Client: Which surface does my binder cover? The target is a carrier domain-containing protein from Streptomyces, and the design is a 74-residue minibinder.

Target: MSDASPTEKDSLTLVADIWCEVLELPEVGEDDNFFDLGGQSLLLQSVQAAIARRTGRHVELIDLFDHPTVRALARHLDSGSTPRPAARRRSTAGRLGGRRAALGGGTGE

Starting design: SRKDRLIAFAEAFLDDVKEAIKKGAPKETLEIALEQIERLMRRLKKYADDEEVKRLLRELRKYRERLERIINNQ

The predicted pose of the binder on its target:
């Protein structure tokens, strides 16, 4: 019952929960691409704010952009491994579906 | 390189801003975009002798001004 708090599994749960909140989806898969789910780069500020609020960690928007799956971002949070940005394959596919106007919930940074 | 990553991010971000304006995004969304454009311009200024960066800064300035007008008109 010690402080065996967040590890790899907890980072996956954390990221998935944040993405569900930001994208207004009931669930997301670990290998789903944020931008394919209807996300866009403007929503990454909301993801950044949620990470900071829940963990106190600051993740740059460009690093969020470069790790566009739940799994990729969770691994980035846990290890700081040299990124292999998947976002470069699909960065322009973040075409806004127009349904998520909740982008403006965060404080500007 | 860090410069190249920043250029790629700024280009993708501008594309999303253009779409948001075209689709009539809410005011809060446009305010976030404006703040990020200003931050990107600050970061890109370090590379202002690069021709691609010069062009990108002009585009960012153009959309900063356009967003300011839209936000001020409601």
């Amino acid at each position: 019952m010690s402080d065996a708090s967040p590890t790899e599994k907890d980072s996956l749960t954390l990221v998935a929960d944040i993405w569900c909140e930001v994208l207004e989806l009931p669930e997301v898969g670990e290998d789903d691409n944020f931008f394919d789910l209807g996300g866009q780069s403007l929503l990454l500020q909301s993801v950044q704010a949620a990470i900071a609020r829940r963990t106190g960690r600051h993740v740059e928007l460009i690093d969020l952009f470069d790790h566009p799956t739940v799994r990729a971002l969770a691994r980035h949070l846990d290890s700081g491994s040299t990124p292999r940005p998947a976002a470069r394959r699909r960065s322009t596919a973040g075409r806004l579906g127009g349904r998520r106007a909740a982008l403006g919930g965060g404080t500007g940074e | 390189s860090r410069k190249d990553r920043l250029i790629a991010f700024a280009e993708a971000f501008l594309d999303d801003v253009k779409e948001a304006i075209k689709k009539g995004a809410p005011k809060e969304t446009l305010e976030i975009a404006l703040e990020q454009i200003e931050r990107l311009m600050r970061r890109l200024k370090k590379y202002a002798d690069d021709e691609e960066v010069k062009r990108l800064l002009r585009e960012l300035r153009k959309y900063r001004e356009r967003l300011e007008r839209i936000i001020n008109n409601q």

Consultant: It covers a largely helical patch, where the target's hydrophobic Leu42, Leu61, Ile62 and Phe65 lie alongside polar Ser41 and Gln45 and acidic Glu60, Asp63 and Asp66. The binder meets it with its first and second helices. All structures and changes in binding here are computed, not measured.

Client: Taking the start as the baseline, is F9E+R39V predicted to be the better binder?

Consultant: No, it is predicted to be worse. The binder's Phe9, on the first helix, rests against the target's Leu61, Ile62 and Phe65, while Arg39, on the second, has no steady partner. The variant cannot be placed reliably. A charge on that greasy patch is the likelier culprit, though the mutations come together.

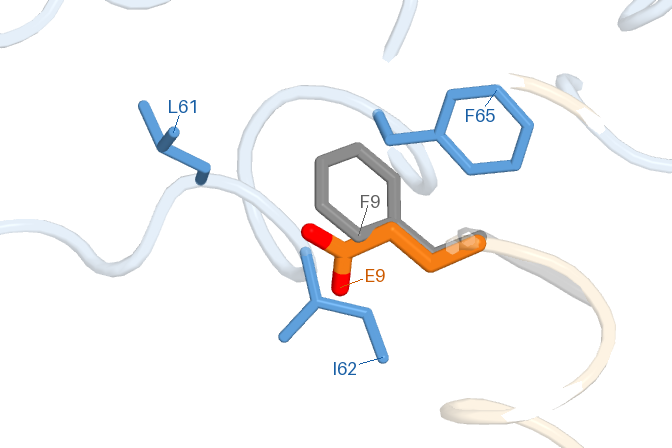
F9E laid onto the earlier design's pose near Leu61, Ile62 and Phe65, with the old side chain gray, the new one orange and target residues blue. Throughout, dashed lines are the polar contacts of just the one model drawn; the text counts only contacts that most of the models share.

Client: Would R5K disrupt binding?

Consultant: No, predicted binding looks undisturbed. Arg5, on the binder's first helix, lies against Ile62 and forms salt bridges with the target's Asp63 and Asp66. In a shifted pose, lysine keeps Ile62 and Asp66, so the Asp63 bridge seems dispensable. The baseline stays.

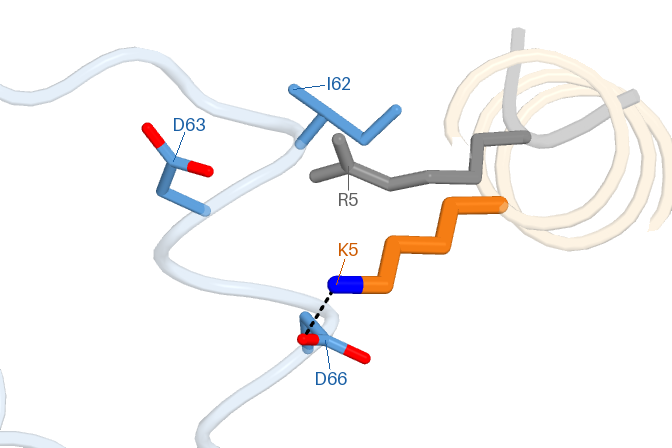
R5K beside the target's Ile62, Asp63 and Asp66.

Client: Gain, loss or no change from L6Q+R39E?

Consultant: No real change is predicted, although the pose moves. Leucine and glutamine at binder position 6 both just graze the target's Ile62, and Glu39, like the arginine, finds no lasting partner. There is apparently little to lose, and neither mutation is kept.

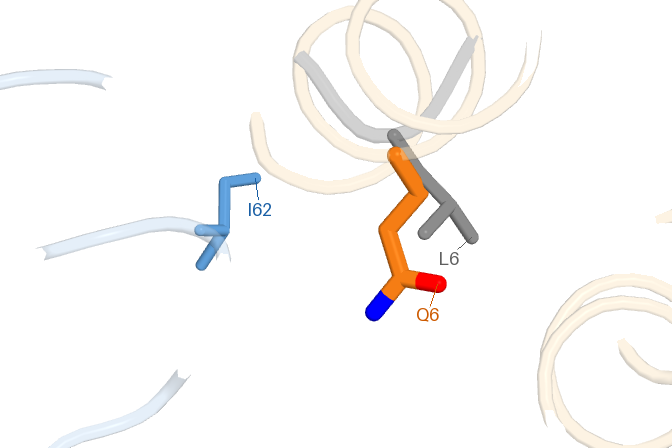
L6Q near the target's Ile62.

Client: How does A12H fare against the baseline?

Consultant: It fares better in the prediction and becomes the baseline. Position 12, on the binder's first helix, meets the target's Phe65 before and after, but a histidine ring plausibly covers more of it than alanine's methyl group. The pose also shifts, and the binder's Gln36 stops leaning on Gln45, so the gain may not be purely local.

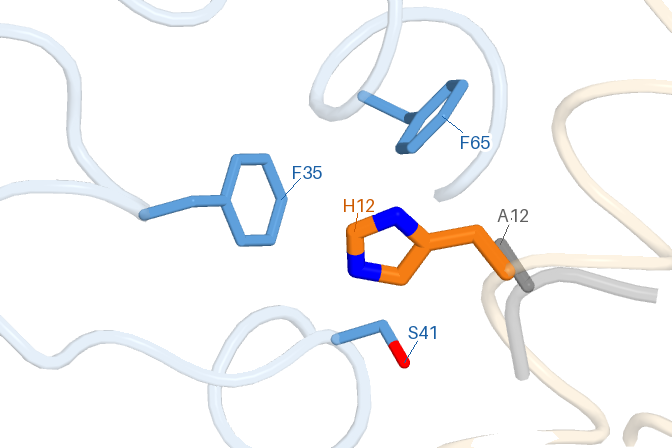
A12H with the target's Phe35, Ser41 and Phe65.

Client: My colleague thinks F13L+R39Y binds more poorly than the baseline. Is that true?

Consultant: No, it is predicted to bind far more strongly, and both mutations carry forward. Where Arg39 was idle, the binder's Tyr39 lies against Leu61 and Ile62 and hydrogen-bonds to Glu60 and the Ile62 backbone. A ring with a hydroxyl suits this boundary between greasy and polar surface. Leu13, on the first helix, only brushes Ser41 and Leu42, where phenylalanine sat snugly.

As the binder resettles, its Phe9 reaches Leu44, its Arg2 pairs with Glu60, and its Arg5 presses on Asp66 but loses the Asp63 bridge. The contacts point to tyrosine, without separating its contribution from leucine's.

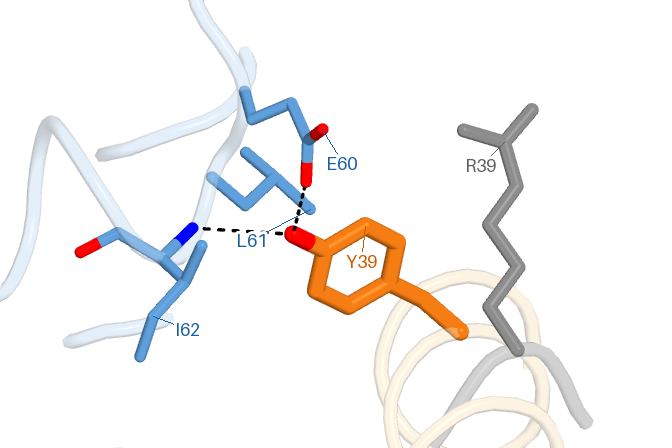
R39Y with the target's Glu60, Leu61 and Ile62.

Client: I need a binder at least as good as the baseline. Does F9Q+L13V clear that bar?

Consultant: No, it is predicted to fall far short. The binder's Gln9 keeps Ile62 and Phe65 but lets go of Leu44 and Leu61, and Val13 merely skims Ser41. Its Ala33 picks up Leu42, while its Arg2 loses Glu60. I suspect polar glutamine is a poor substitute for the ring among these hydrophobic residues.

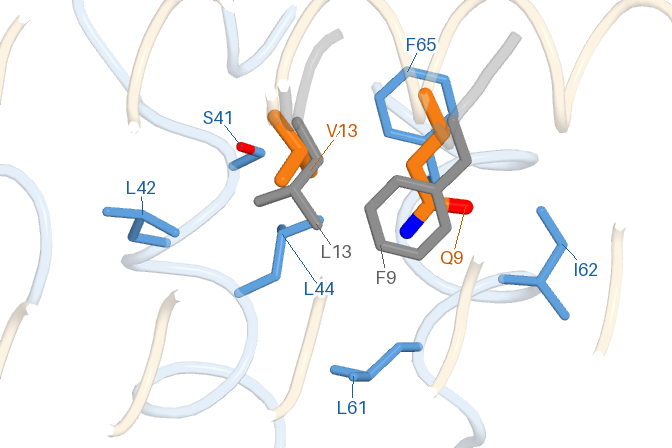
F9Q+L13V with the target's Ser41, Leu42, Leu44, Leu61, Ile62 and Phe65.

Client: Is R2Y+Q36I predicted to be the better binder?

Consultant: Yes, it is predicted to be better, and it is the new baseline. At the start of the binder's first helix, Tyr2 trades the Glu60 salt bridge for contact with Ile62. On the second, Ile36 still sits against Leu42 and Leu61 but gives up glutamine's hydrogen bonds to Gln45 and the Ser41 backbone. Covering hydrophobic surface may be worth more than those polar links, though neither mutation can take the credit alone.

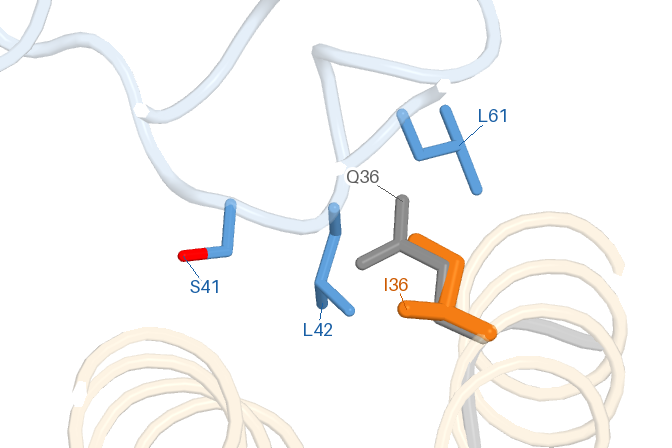
Q36I with the target's Ser41, Leu42 and Leu61, the old binder laid onto the new pose.

Client: Would F9L+Y39F disrupt binding?

Consultant: Yes, predicted binding is badly disrupted. The binder's Leu9 no longer reaches Leu44 or Leu61. Its Phe39 stays on Leu61 but, lacking the hydroxyl, cannot hydrogen-bond to Glu60 or the backbone of Leu61 and Ile62. Its His12 also loses a hydrogen bond that the baseline makes to Ser41, while Asp16 gains contact with Leu42. Both swaps look conservative, yet either could be costly.

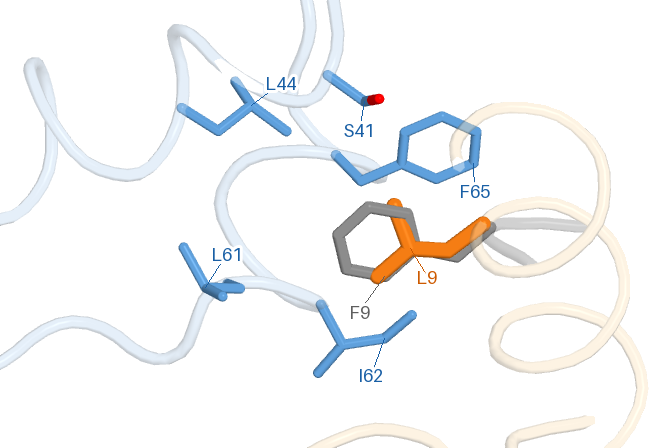
F9L with the target's Ser41, Leu44, Leu61, Ile62 and Phe65.

Client: Gain, loss or no change from E35R+Y39R?

Consultant: A predicted loss. Glu35, on the binder's second helix, hydrogen-bonds to the target's Gln45, which arginine hardly reaches. Arg39 gives up tyrosine's hydrogen bonds and its hold on Leu61, and only grazes Glu60 despite their opposite charges. The binder's Phe9 also slips off Leu44 and Ile62, and His12 loses its Ser41 bond. Ala33 gains Leu42, but the interface appears looser overall.

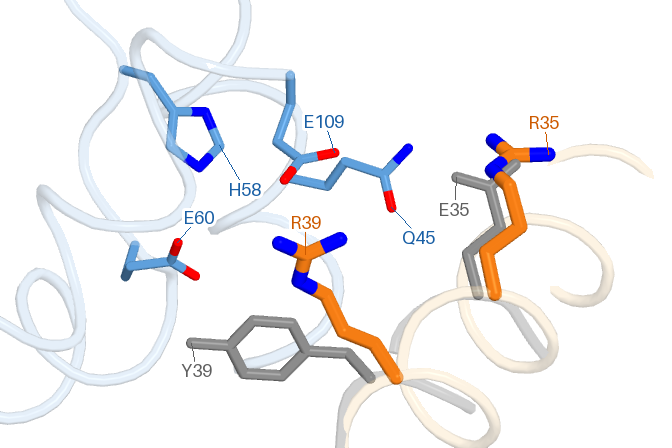
E35R+Y39R with the target's Gln45, His58, Glu60 and Glu109, the old binder laid onto the new pose.

Client: How does L13F+I32F compare with the baseline?

Consultant: It fares about equally in the prediction, so the baseline stands. Binder position 13 moves from Ser41 to Leu42. On the second helix, Ile32 fits against Leu42 and Gln45, whereas phenylalanine only skims them and Ser46. The binder's Thr29 and Ala33 gain Leu42 and Glu35 settles against Gln45, but His12 loses its Ser41 bond and Ile36 leaves Leu61. These exchanges may simply cancel.

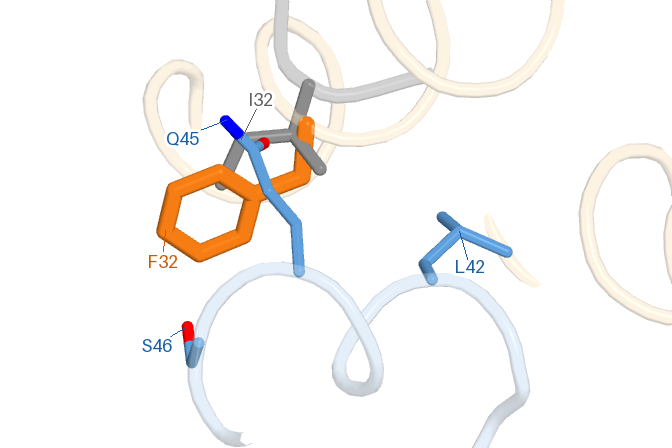
I32F with the target's Leu42, Gln45 and Ser46.

Client: Is my colleague right that Y2D+F9W binds more poorly?

Consultant: Yes, it is predicted to be far weaker. In the baseline, the binder's Tyr2 covers Ile62, and Phe9 nestles among Leu44, Leu61, Ile62 and Phe65. The variant has no trustworthy pose, so I can only guess that tryptophan is too bulky, or that aspartate is unwelcome near the target's acidic residues.

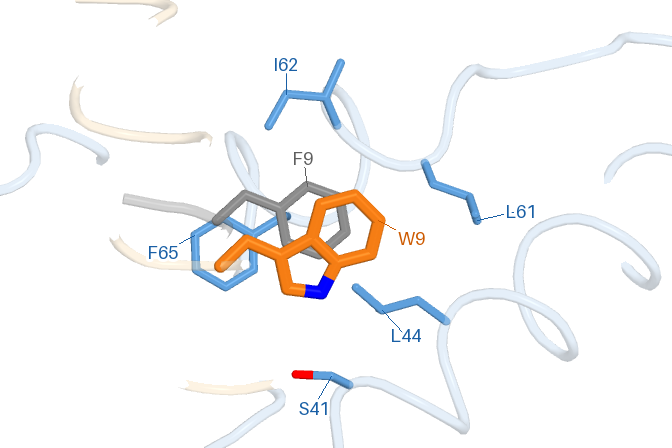
F9W with the target's Ser41, Leu44, Leu61, Ile62 and Phe65.

Client: I need to match the baseline at least. Does H12Q+I32V manage that?

Consultant: Yes, it is predicted to match it, though not to replace it. The binder's Gln12 keeps Phe65 but loses histidine's contact with Phe35 and its hydrogen bond to Ser41. Val32 keeps Gln45 and drops Leu42. Those lost contacts seem inessential, and position 12 evidently can cover Phe65 without a ring.

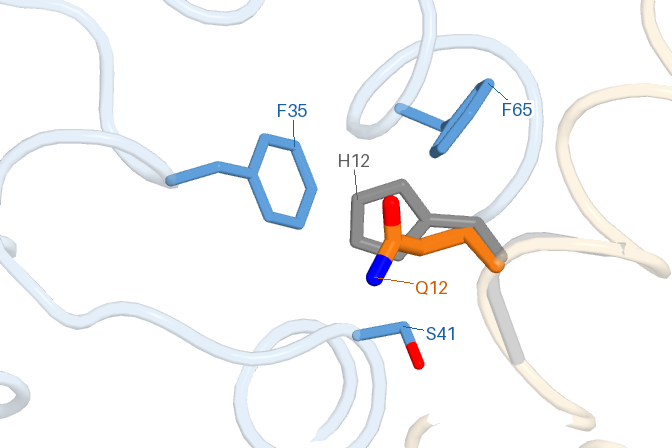
H12Q with the target's Phe35, Ser41 and Phe65.

Client: Is Y2N+F9R predicted to be the better binder?

Consultant: No, it is predicted to be far worse. The binder loses the Tyr2 ring from Ile62 and the Phe9 ring from its hydrophobic seat, and no dependable pose emerges. Arginine would be costly to bury there, although asparagine may share the blame.

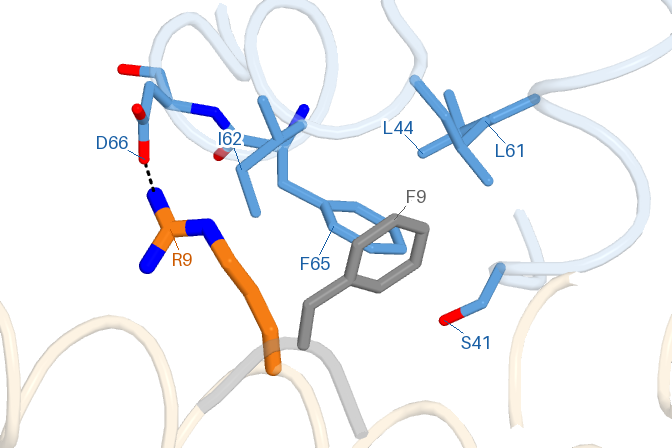
F9R with the target's Ser41, Leu44, Leu61, Ile62, Phe65 and Asp66.

Client: Would I7K disrupt binding?

Consultant: No, binding looks undisturbed in the prediction. Neither isoleucine nor lysine at this position on the binder's first helix engages the target steadily, which probably explains the tolerance. The baseline keeps Ile7.

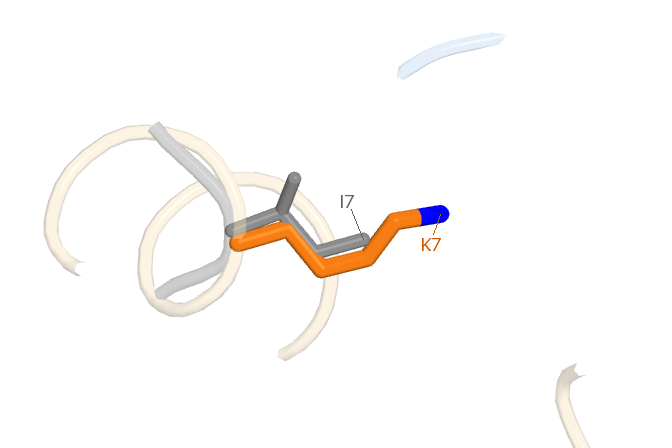
I7K, with no target residue close enough to be drawn.

Client: Gain, loss or no change from F9Y+H12Y?

Consultant: A predicted loss, with a shifted pose. The binder's Tyr9 keeps all of phenylalanine's partners, and Tyr12 still meets Phe35 and Phe65 but lacks the Ser41 hydrogen bond. Gln12 lacks it too without apparent cost, so the contacts don't explain this well. A hydroxyl in hydrophobic surroundings at position 9, or crowding at 12, might be responsible.

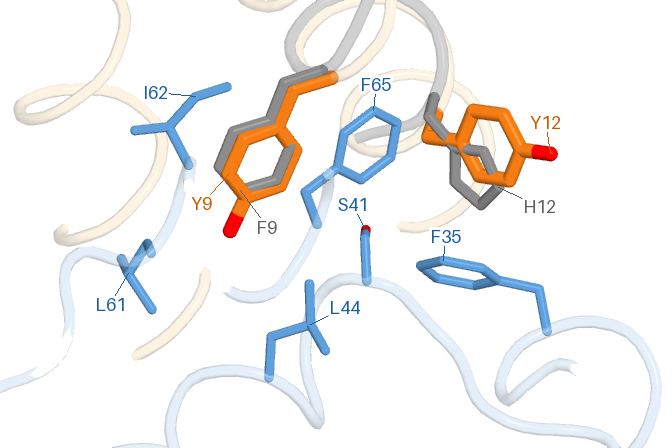
F9Y+H12Y with the target's Phe35, Ser41, Leu44, Leu61, Ile62 and Phe65.

Client: How does D4E fare against the baseline?

Consultant: About equally, by prediction, and it is not kept. The mutation lengthens an acidic side chain on the binder's first helix, and neither version has a lasting contact with the target.

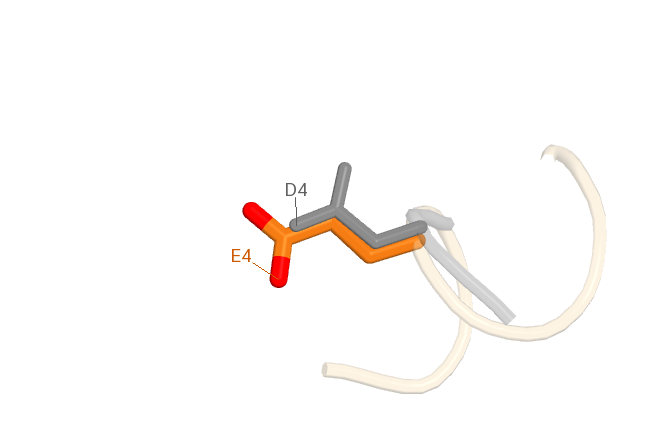
D4E, with no target residue near enough to be shown.

Client: My colleague expects F9I+E35A to bind more poorly. Is that so?

Consultant: Yes, predicted binding is far poorer. The binder's Ile9 holds only Phe65, losing Leu44, Leu61 and Ile62, and Ala35 cannot hydrogen-bond to Gln45. The pose shifts, and His12 comes away from Ser41 and Phe65. Short, branched isoleucine probably cannot span the patch as the ring does, though the lost Gln45 bond may contribute.

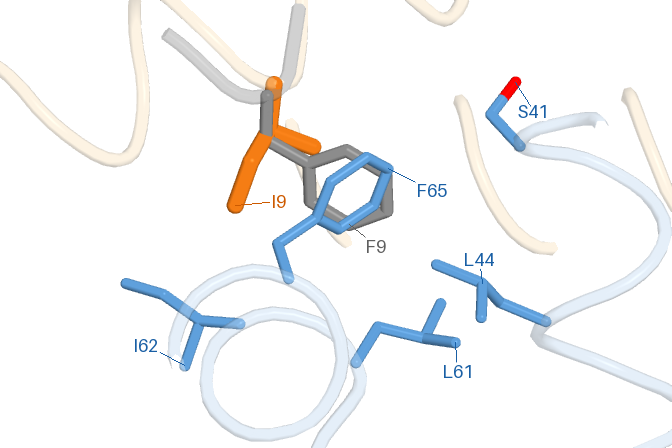
F9I with the target's Ser41, Leu44, Leu61, Ile62 and Phe65.

Client: Which design is best overall?

Consultant: The one carrying R2Y+A12H+F13L+Q36I+R39Y. It is predicted to bind far better than the start, with a confidently modelled interface.

Final design: SYKDRLIAFAEHLLDDVKEAIKKGAPKETLEIALEIIEYLMRRLKKYADDEEVKRLLRELRKYRERLERIINNQ

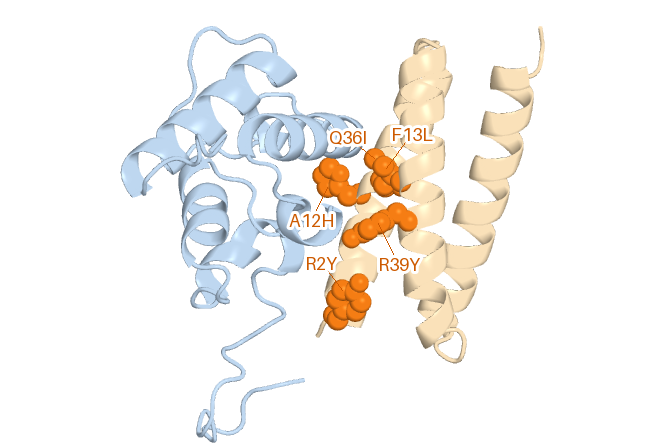
The whole final complex, with the target pale blue, the binder pale orange and the side chains that differ from the start as orange spheres.

Client: What does this target want from a binder?

Consultant: The predictions favor phenylalanine at binder position 9, set among the target's Leu44, Leu61, Ile62 and Phe65. Every design replacing it fares worse, though each carries a second mutation. They also favor tyrosine at 39, with its ring on Leu61 and its hydroxyl bonding to Glu60 and the nearby backbone.

Around those, they favor histidine over alanine at 12 to cover Phe65, with glutamine tolerated, and the pairing of Tyr2 on Ile62 with Ile36 on Leu42 and Leu61. The binder's polar rim has Arg5 facing Asp63 and Asp66, Arg43 facing Glu60, Asp16 bonding to Ser41 and Glu35 to Gln45, although the need for each is unproven. Positions 13 and 32 accept some variation in hydrophobic size, and 4, 6 and 7 tolerate the swaps tried.

The predictions argue against charged, polar, smaller or bulkier replacements for Phe9, and against giving up the ring or hydroxyl of Tyr39.